# An antibody Fv against a Cytophagaceae four helix bundle protein

The target is a four helix bundle protein from Cytophagaceae.

Target sequence: MKKKERKVEDLLVWQQAISVTNAIYLHFNSLQDFGFRNQIQRAAVSVSNNIAEGFYRKSDREFKRFLTIALGSMGELKSMLILAVHLKYISGTLQSILTDQLNQIGKMINSLINYLGREIERSK

Starting Fv: VH: QVQLQQSGAELVKPGASVKISCKASGYTFTSYIMNWVKQRPGKGLEWIGQIKPVNGYVNYNGKFKGKATLTADKSSSTAYMQFSSLTSEDSAVYFCARVLGQTSGSLAYWGQGTTLTVSS VL: DIQMTQTTSSLSASLGDRVSISCRASQDVNDELNWYQQKPDGTVKLLIHYADKLQSGVPSRFSGSGFGTDYSLTITNLEQEDIATYFCQQDKSAPVTFGAGTKLEIK

Here is the predicted structure of the unmutated complex.
Amino acid sequence: MKKKERKVEDLLVWQQAISVTNAIYLHFNSLQDFGFRNQIQRAAVSVSNNIAEGFYRKSDREFKRFLTIALGSMGELKSMLILAVHLKYISGTLQSILTDQLNQIGKMINSLINYLGREIERSK
Amino acid sequence: QVQLQQSGAELVKPGASVKISCKASGYTFTSYIMNWVKQRPGKGLEWIGQIKPVNGYVNYNGKFKGKATLTADKSSSTAYMQFSSLTSEDSAVYFCARVLGQTSGSLAYWGQGTTLTVSS
Amino acid sequence: DIQMTQTTSSLSASLGDRVSISCRASQDVNDELNWYQQKPDGTVKLLIHYADKLQSGVPSRFSGSGFGTDYSLTITNLEQEDIATYFCQQDKSAPVTFGAGTKLEIK
Repeated sequence: MKKKERKVEDLLVWQQAISVTNAIYLHFNSLQDFGFRNQIQRAAVSVSNNIAEGFYRKSDREFKRFLTIALGSMGELKSMLILAVHLKYISGTLQSILTDQLNQIGKMINSLINYLGREIERSK
Repeated sequence: QVQLQQSGAELVKPGASVKISCKASGYTFTSYIMNWVKQRPGKGLEWIGQIKPVNGYVNYNGKFKGKATLTADKSSSTAYMQFSSLTSEDSAVYFCARVLGQTSGSLAYWGQGTTLTVSS
Repeated sequence: DIQMTQTTSSLSASLGDRVSISCRASQDVNDELNWYQQKPDGTVKLLIHYADKLQSGVPSRFSGSGFGTDYSLTITNLEQEDIATYFCQQDKSAPVTFGAGTKLEIK
């Protein structure tokens, strides 16, 4: 048995996904459109949850698959942030800040997907 | 009553560091974003950045990234702004300002301002 | 970055007058435009948010109007306490930016 196991909470991309999820909860907690609120909060949680689920899978191929699902949830979240501005649920400044955070997370996920793709090829 | 009480005026030498405080009362400190604004005569108002006290995440105006460091202490309901390597261009009045609501960027509540003078 | 332009840097008027202060954005801010008052003692107060929404506790003689890139703050029945500098600010896109201010003096 390995003496020290890696934990998903040590992963920077997961930490940043949690941080943006906290921001989504902070900014939408009082929104009276409960359907919208529930959906955007669920999309945010799905980003970090898919990173974590993939991380604890047994193979790089599975981890890559879950990271790809996390990118899909990020696309949903970005779309809902744009819509939130149009519905006047949040300011444009807030949408731009949150989108920049999501773009940074997306860059990290893509880099990790590329790394895992190289590791999968090397193990063939 | 929402109140933001800032620390007192500072007179410092170039190259020094300074930490300005903003103590919040009358509301749940972790529920609202805190902003910092710089005012120099003739330059108007400049947004420095904002901090989310619930998790300490900071978003900087790129102009001030690397110059200012924003922090928050949840236990004392106090936001801080620290400058390093001060120059005469940093002489200004600095305000903390709280957003109107959880989804708004309007700055509804302002501290009294802290005058920083950087002089040799 | 969105530039906010207040072309009038100072304005002189009489008690009881009506004045308007203009603010132009370099691009459409979709009513995400705020107005602030800074008194001579340095204190700052939000007057108007989202272009035309009066902040709680602000006298109704203050009003905001405009759309797109062009916005105005109007003050009617000027009072001595209105001696201040007025700033517009956009909340459409980070970084948040302010106009240079319009100083109101009363003769």

All structures and binding outcomes here are computed predictions, not measurements.

## The target loop from K88 to S91

Step 1 mutates Y to R at position L:50 and is predicted to weaken binding. (H: and L: mark the binder's heavy and light chains, each numbered sequentially; unprefixed residues are the target's.) L:Y50, in CDR-L2, packs against K88, while the variant cannot be placed reliably. Arginine probably suits this site less because it replaces an aromatic surface with a positive charge beside a lysine.

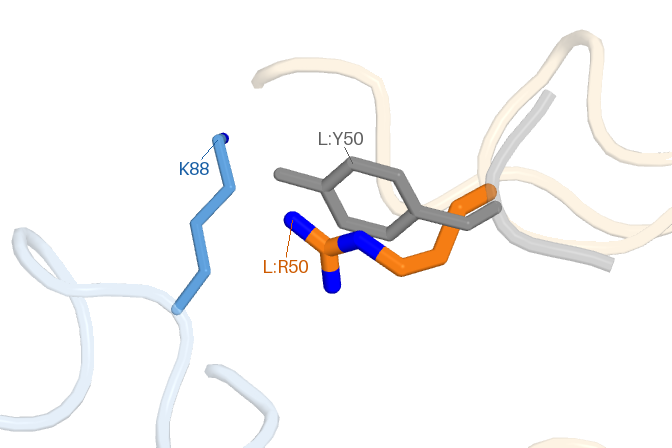
Y to R at L:50 beside K88, with the old side chain gray, the new one orange and target residues blue. Dashes in these pictures mark polar contacts in a single prediction; the text counts only contacts that most of the models share.

Step 2, T to V at position H:103 in CDR-H3, is expected to hurt. The threonine rests against H27 and I90, hydrogen-bonds to the Y89 backbone and pairs its own backbone with that of S91. Valine has a similar shape but no hydroxyl, a plausible cause, though its pose is too uncertain to tell.

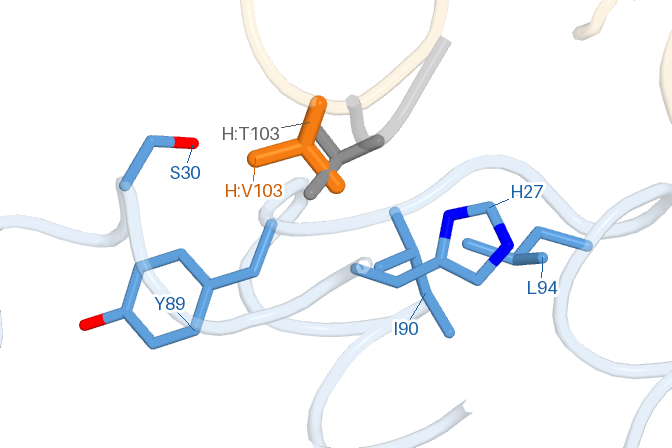
T to V at H:103, with target H27, Y89 and I90.

## Contacts at Q101, T93 and H27

Step 3 combines Y to R at position H:57 with S to T at position L:93, giving a much poorer predicted binder. In the incumbent, the best design so far, H:Y57 of CDR-H2 lies against Q101 and the backbone of L:S93 in CDR-L3 bonds to T93. No dependable pose emerges, and the lost ring cannot be separated from the added branch as a cause.

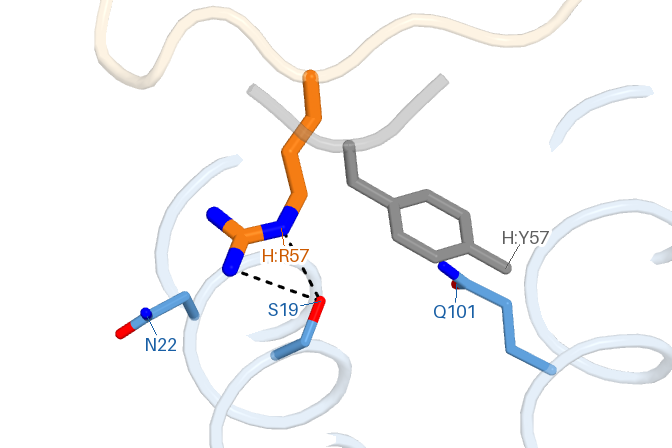
Y to R at H:57, near target S19, N22 and Q101.

Step 4 pairs S to A at position H:31 with S to G at position L:93 and is predicted to impair binding severely. H:S31, in CDR-H1, only grazes L26. Glycine could loosen the L:93 backbone that bonds to T93, but the variant's placement is uncertain and neither mutation is tested alone.

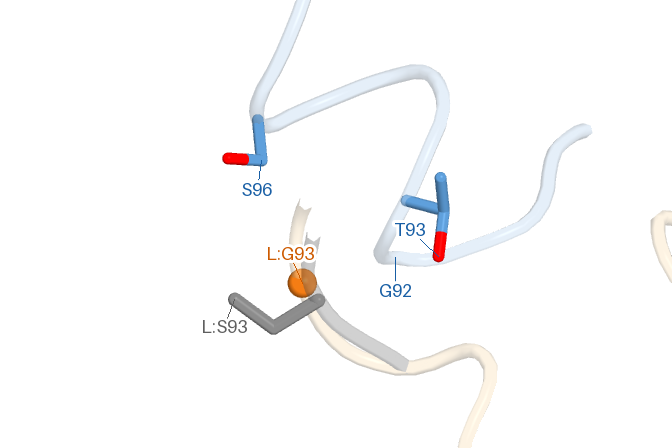
S to G at L:93, near target G92, T93 and S96.

With Q to N at position H:102, step 5 is predicted to bind worse. This CDR-H3 residue bonds to H27 through its backbone, which asparagine could in principle also do. The variant has no trustworthy pose, and the old contact does not explain why a shorter amide should hurt.

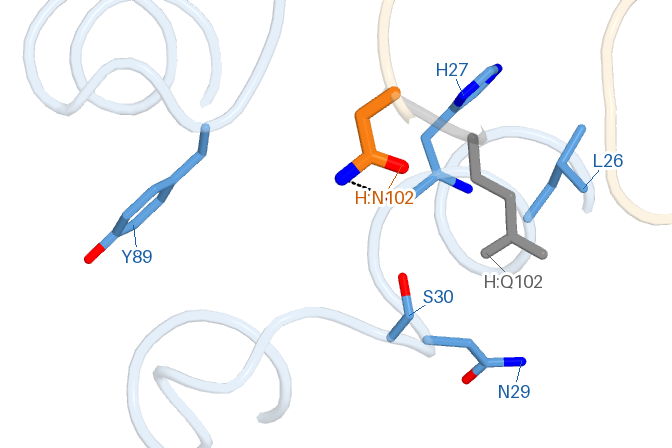
Q to N at H:102, with target L26 and H27.

Step 6 makes S to N at position H:31 and Y to F at position H:57, and is predicted to improve binding. H:N31 still only brushes L26, and H:F57 keeps the ring against Q101, suggesting that the hydroxyl is dispensable. Elsewhere H:Q50 gains packing on I97, while H:T103 loses its I90 contact and its bond to the Y89 backbone. Neither mutation can be credited alone, and both enter the incumbent.

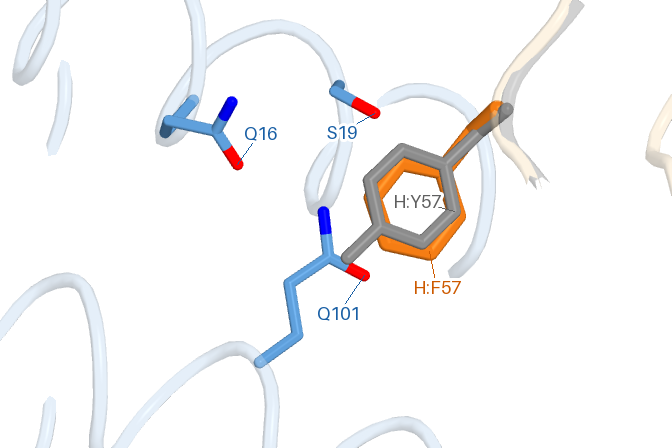
Y to F at H:57, with target Q16, S19 and Q101.

## CDR-L3 and the target helix around T93

Step 7 joins G to D at position H:105 with D to P at position L:91, and is expected to hurt greatly. H:G105, in CDR-H3, sits at the margin of S91 and L94. L:D91 bonds to S91 and T93 by its side chain and to T93 by its backbone. Proline lacks both the carboxylate and the backbone NH, and aspartate may crowd the glycine's site. Without a credible pose, either could be responsible.

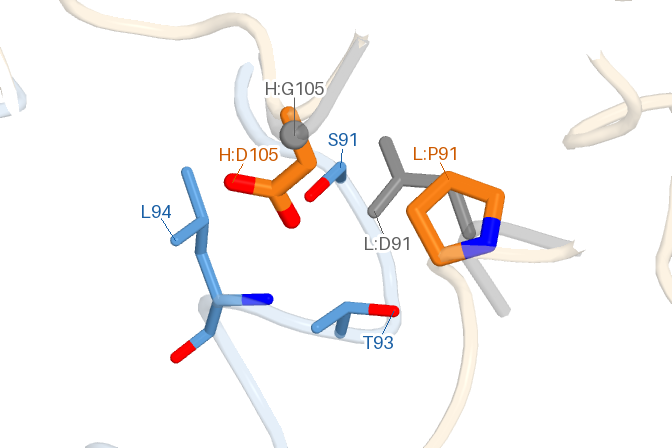
D to P at L:91 and G to D at H:105, laid onto the earlier pose beside target S91, T93 and L94.

Step 8, A to L at position L:94, is predicted to weaken binding sharply. Alanine packs on I97 and bonds through its backbone to S96; leucine instead lies against T93 and S96. H:N31, H:K52 and H:F57 gain contacts, but L:D91 loses hydrogen bonds to T93 and H:T103 leaves Y89. The long side chain may unsettle the fit of CDR-L3 along the helix.

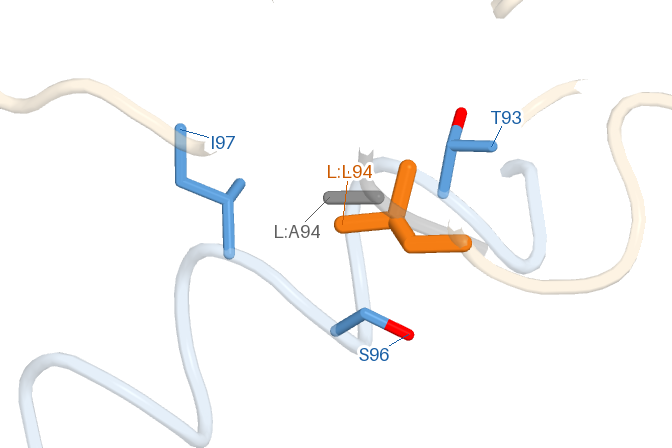
A to L at L:94, with target T93, S96 and I97.

In step 9, K to N at position L:92 yields a far poorer predicted binder. The lysine's hydrogen bonds to T93 all come from its backbone, and the variant finds no convincing pose. The contacts leave the result unexplained, although asparagine might favor a different loop shape.

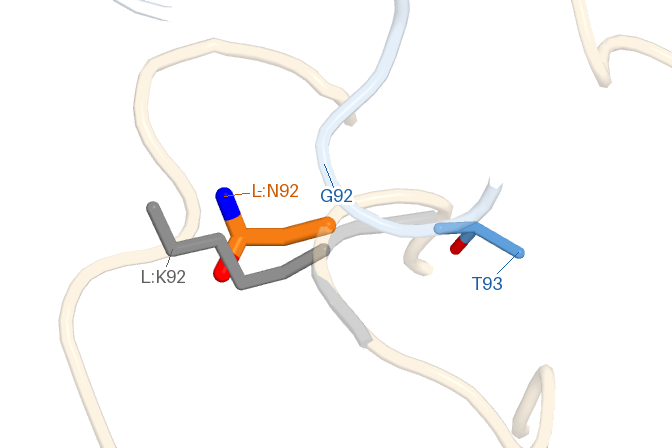
K to N at L:92, beside target G92 and T93.

Step 10 mutates A to V at position L:94 and is predicted to strengthen binding, so valine joins the incumbent. Like leucine, it trades the alanine's contacts for packing on T93 and S96. H:Q50 gains a bond to the T93 backbone, and H:K52 and H:F57 reach I97. H:K52 leaves A23, H:T103 leaves Y89, and L:D91 loses a backbone bond to T93. Since valine and leucine touch the same residues, the difference is probably one of fit, with room for only a compact branch.

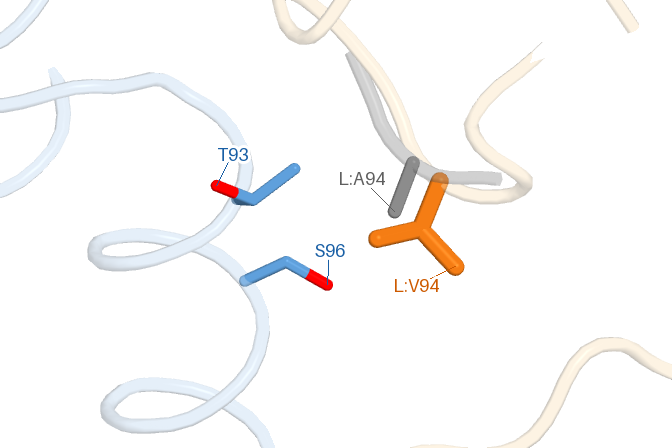
A to V at L:94, with the old binder laid onto the new pose beside target T93 and S96.

## CDR-H3 and the CDR1 loops

Step 11 brings together T to H at position H:103 and E to K at position L:32, and is predicted to bind far worse. H:T103 now rests on I90 and pairs with the S91 backbone. L:E32, in CDR-L1, touches S91 and bonds to the G92 backbone. A bulky ring or the charge reversal could each disturb this region, and the variant's position is unresolved.

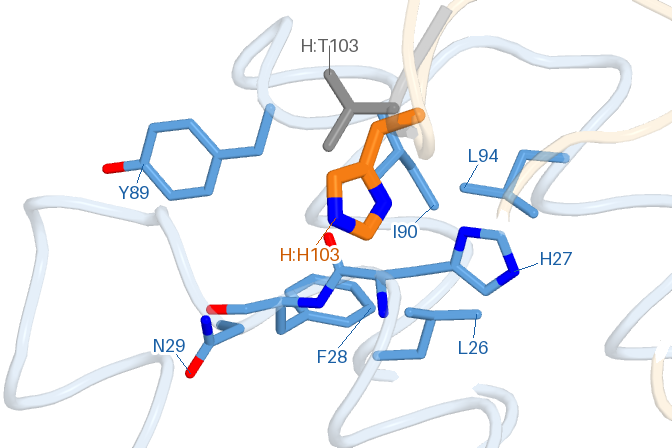
T to H at H:103, laid onto the earlier pose near target H27, Y89 and I90.

Step 12, Q to K at position H:102 with N to E at position L:30, is predicted to impair binding. Lysine keeps the glutamine's packing on L26 and backbone bond to H27. In CDR-L1, L:N30 skims V85, H86 and K88, whereas glutamate skims only K88 and forms no evident salt bridge. These small differences do not account for the outcome.

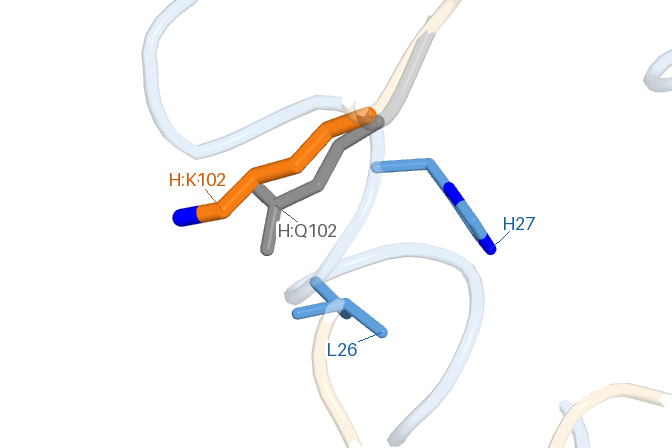
Q to K at H:102, beside target L26 and H27.

Step 13 couples T to N at position H:103 with V to W at position L:94, and the design is a much poorer predicted binder. No reliable pose shows what replaces the threonine's contacts with I90 and S91 or the valine's with T93 and S96. Tryptophan may be too large, as leucine seemed to be, but asparagine also removes the threonine's branched shape, so the cause stays open.

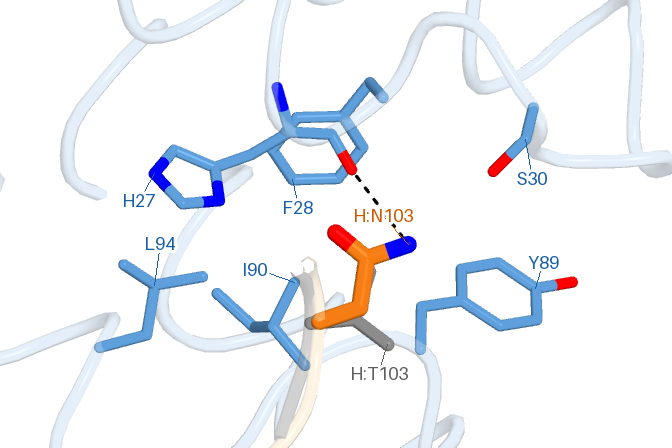
T to N at H:103, with target H27, Y89 and I90.

N to F at position H:31, in step 14, is predicted to weaken binding greatly. The asparagine makes only glancing contact with L26, and the variant cannot be positioned with confidence. A nearby leucine evidently does not guarantee a place for a large ring, though the contacts offer no specific reason.

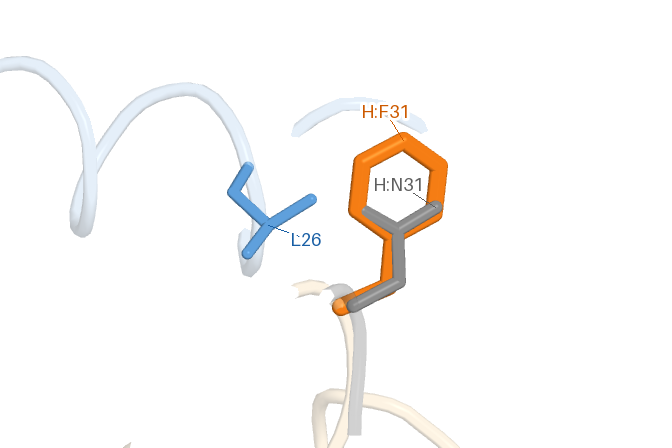
N to F at H:31, laid onto the earlier pose beside target L26.

## CDR-H2 and the surface around I97

Step 15, N to P at position H:59, is expected to hurt badly. Asparagine packs on I97 and hydrogen-bonds to S96 and D100; proline keeps only the packing. H:Q50 loses its bond to the T93 backbone, H:F57 leaves D100, and H:K52 shifts from I97 toward A23 and H27, while L:D91 gains a bond to T93. Losing the amide is a likely cause, and proline may also distort the strand.

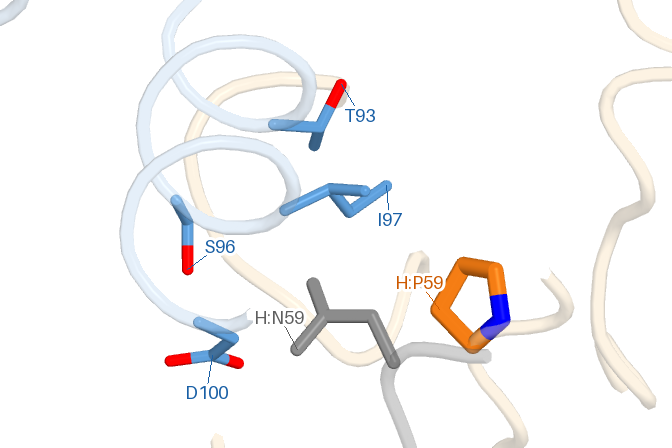
N to P at H:59, with target S96, I97 and D100.

Step 16 mutates K to L at position H:52 and is predicted to improve binding, making it the incumbent. Lysine bonds to H27 and touches I97; leucine packs against both. H:I33 gains L94, H:V54 gains A23, and H:N55 bonds to the S19 backbone. H:Q102 loses its backbone bond to H27, and H:T103 gives up I90 and S91. Leucine probably suits this largely nonpolar patch because it covers it without burying a charge.

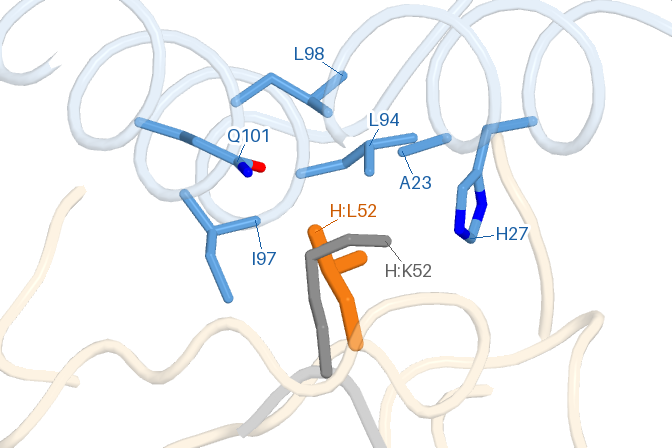
K to L at H:52, among target A23, H27, L94 and I97.

## What the target wants from a binder

The best design overall carries H:N31, H:L52, H:F57 and L:V94. It is predicted to bind far better than the start, with a confidently modelled interface.

Final Fv: VH: QVQLQQSGAELVKPGASVKISCKASGYTFTNYIMNWVKQRPGKGLEWIGQILPVNGFVNYNGKFKGKATLTADKSSSTAYMQFSSLTSEDSAVYFCARVLGQTSGSLAYWGQGTTLTVSS VL: DIQMTQTTSSLSASLGDRVSISCRASQDVNDELNWYQQKPDGTVKLLIHYADKLQSGVPSRFSGSGFGTDYSLTITNLEQEDIATYFCQQDKSVPVTFGAGTKLEIK

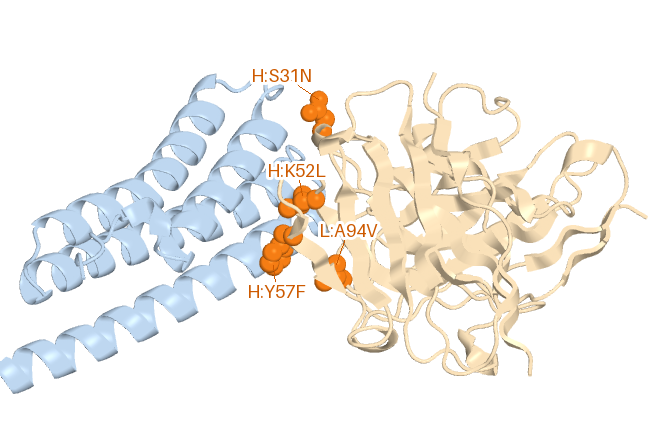
The final complex, with the target pale blue, the binder pale orange and mutated side chains as orange spheres.

The predictions favor nonpolar cover for the helical surface around A23, H27, L94 and I97. Leucine at H:52 lies against H27 and I97, flanked by H:I33 and H:V54, and an aromatic ring at H:57 spans I97, D100 and Q101. At L:94, compact valine against S96 is preferred to both alanine and leucine.

Polar groups complete the modelled interface. H:N59 bonds to D100 and the I97 backbone, H:N55 to S19 and Q101, H:Q50 and L:D91 to the T93 backbone, and L:E32 to the G92 backbone. Along the target loop, the predictions favor keeping H:Q102, which reaches both S91 and H27, along with H:T103 against Y89 and L:Y50 against K88.

They disfavor proline at H:59, phenylalanine at H:31, arginine at L:50, and even modest changes such as valine at H:103 or asparagine at H:102. Asparagine at L:92 also fares poorly, a warning that a residue making only backbone contacts is not necessarily free to change.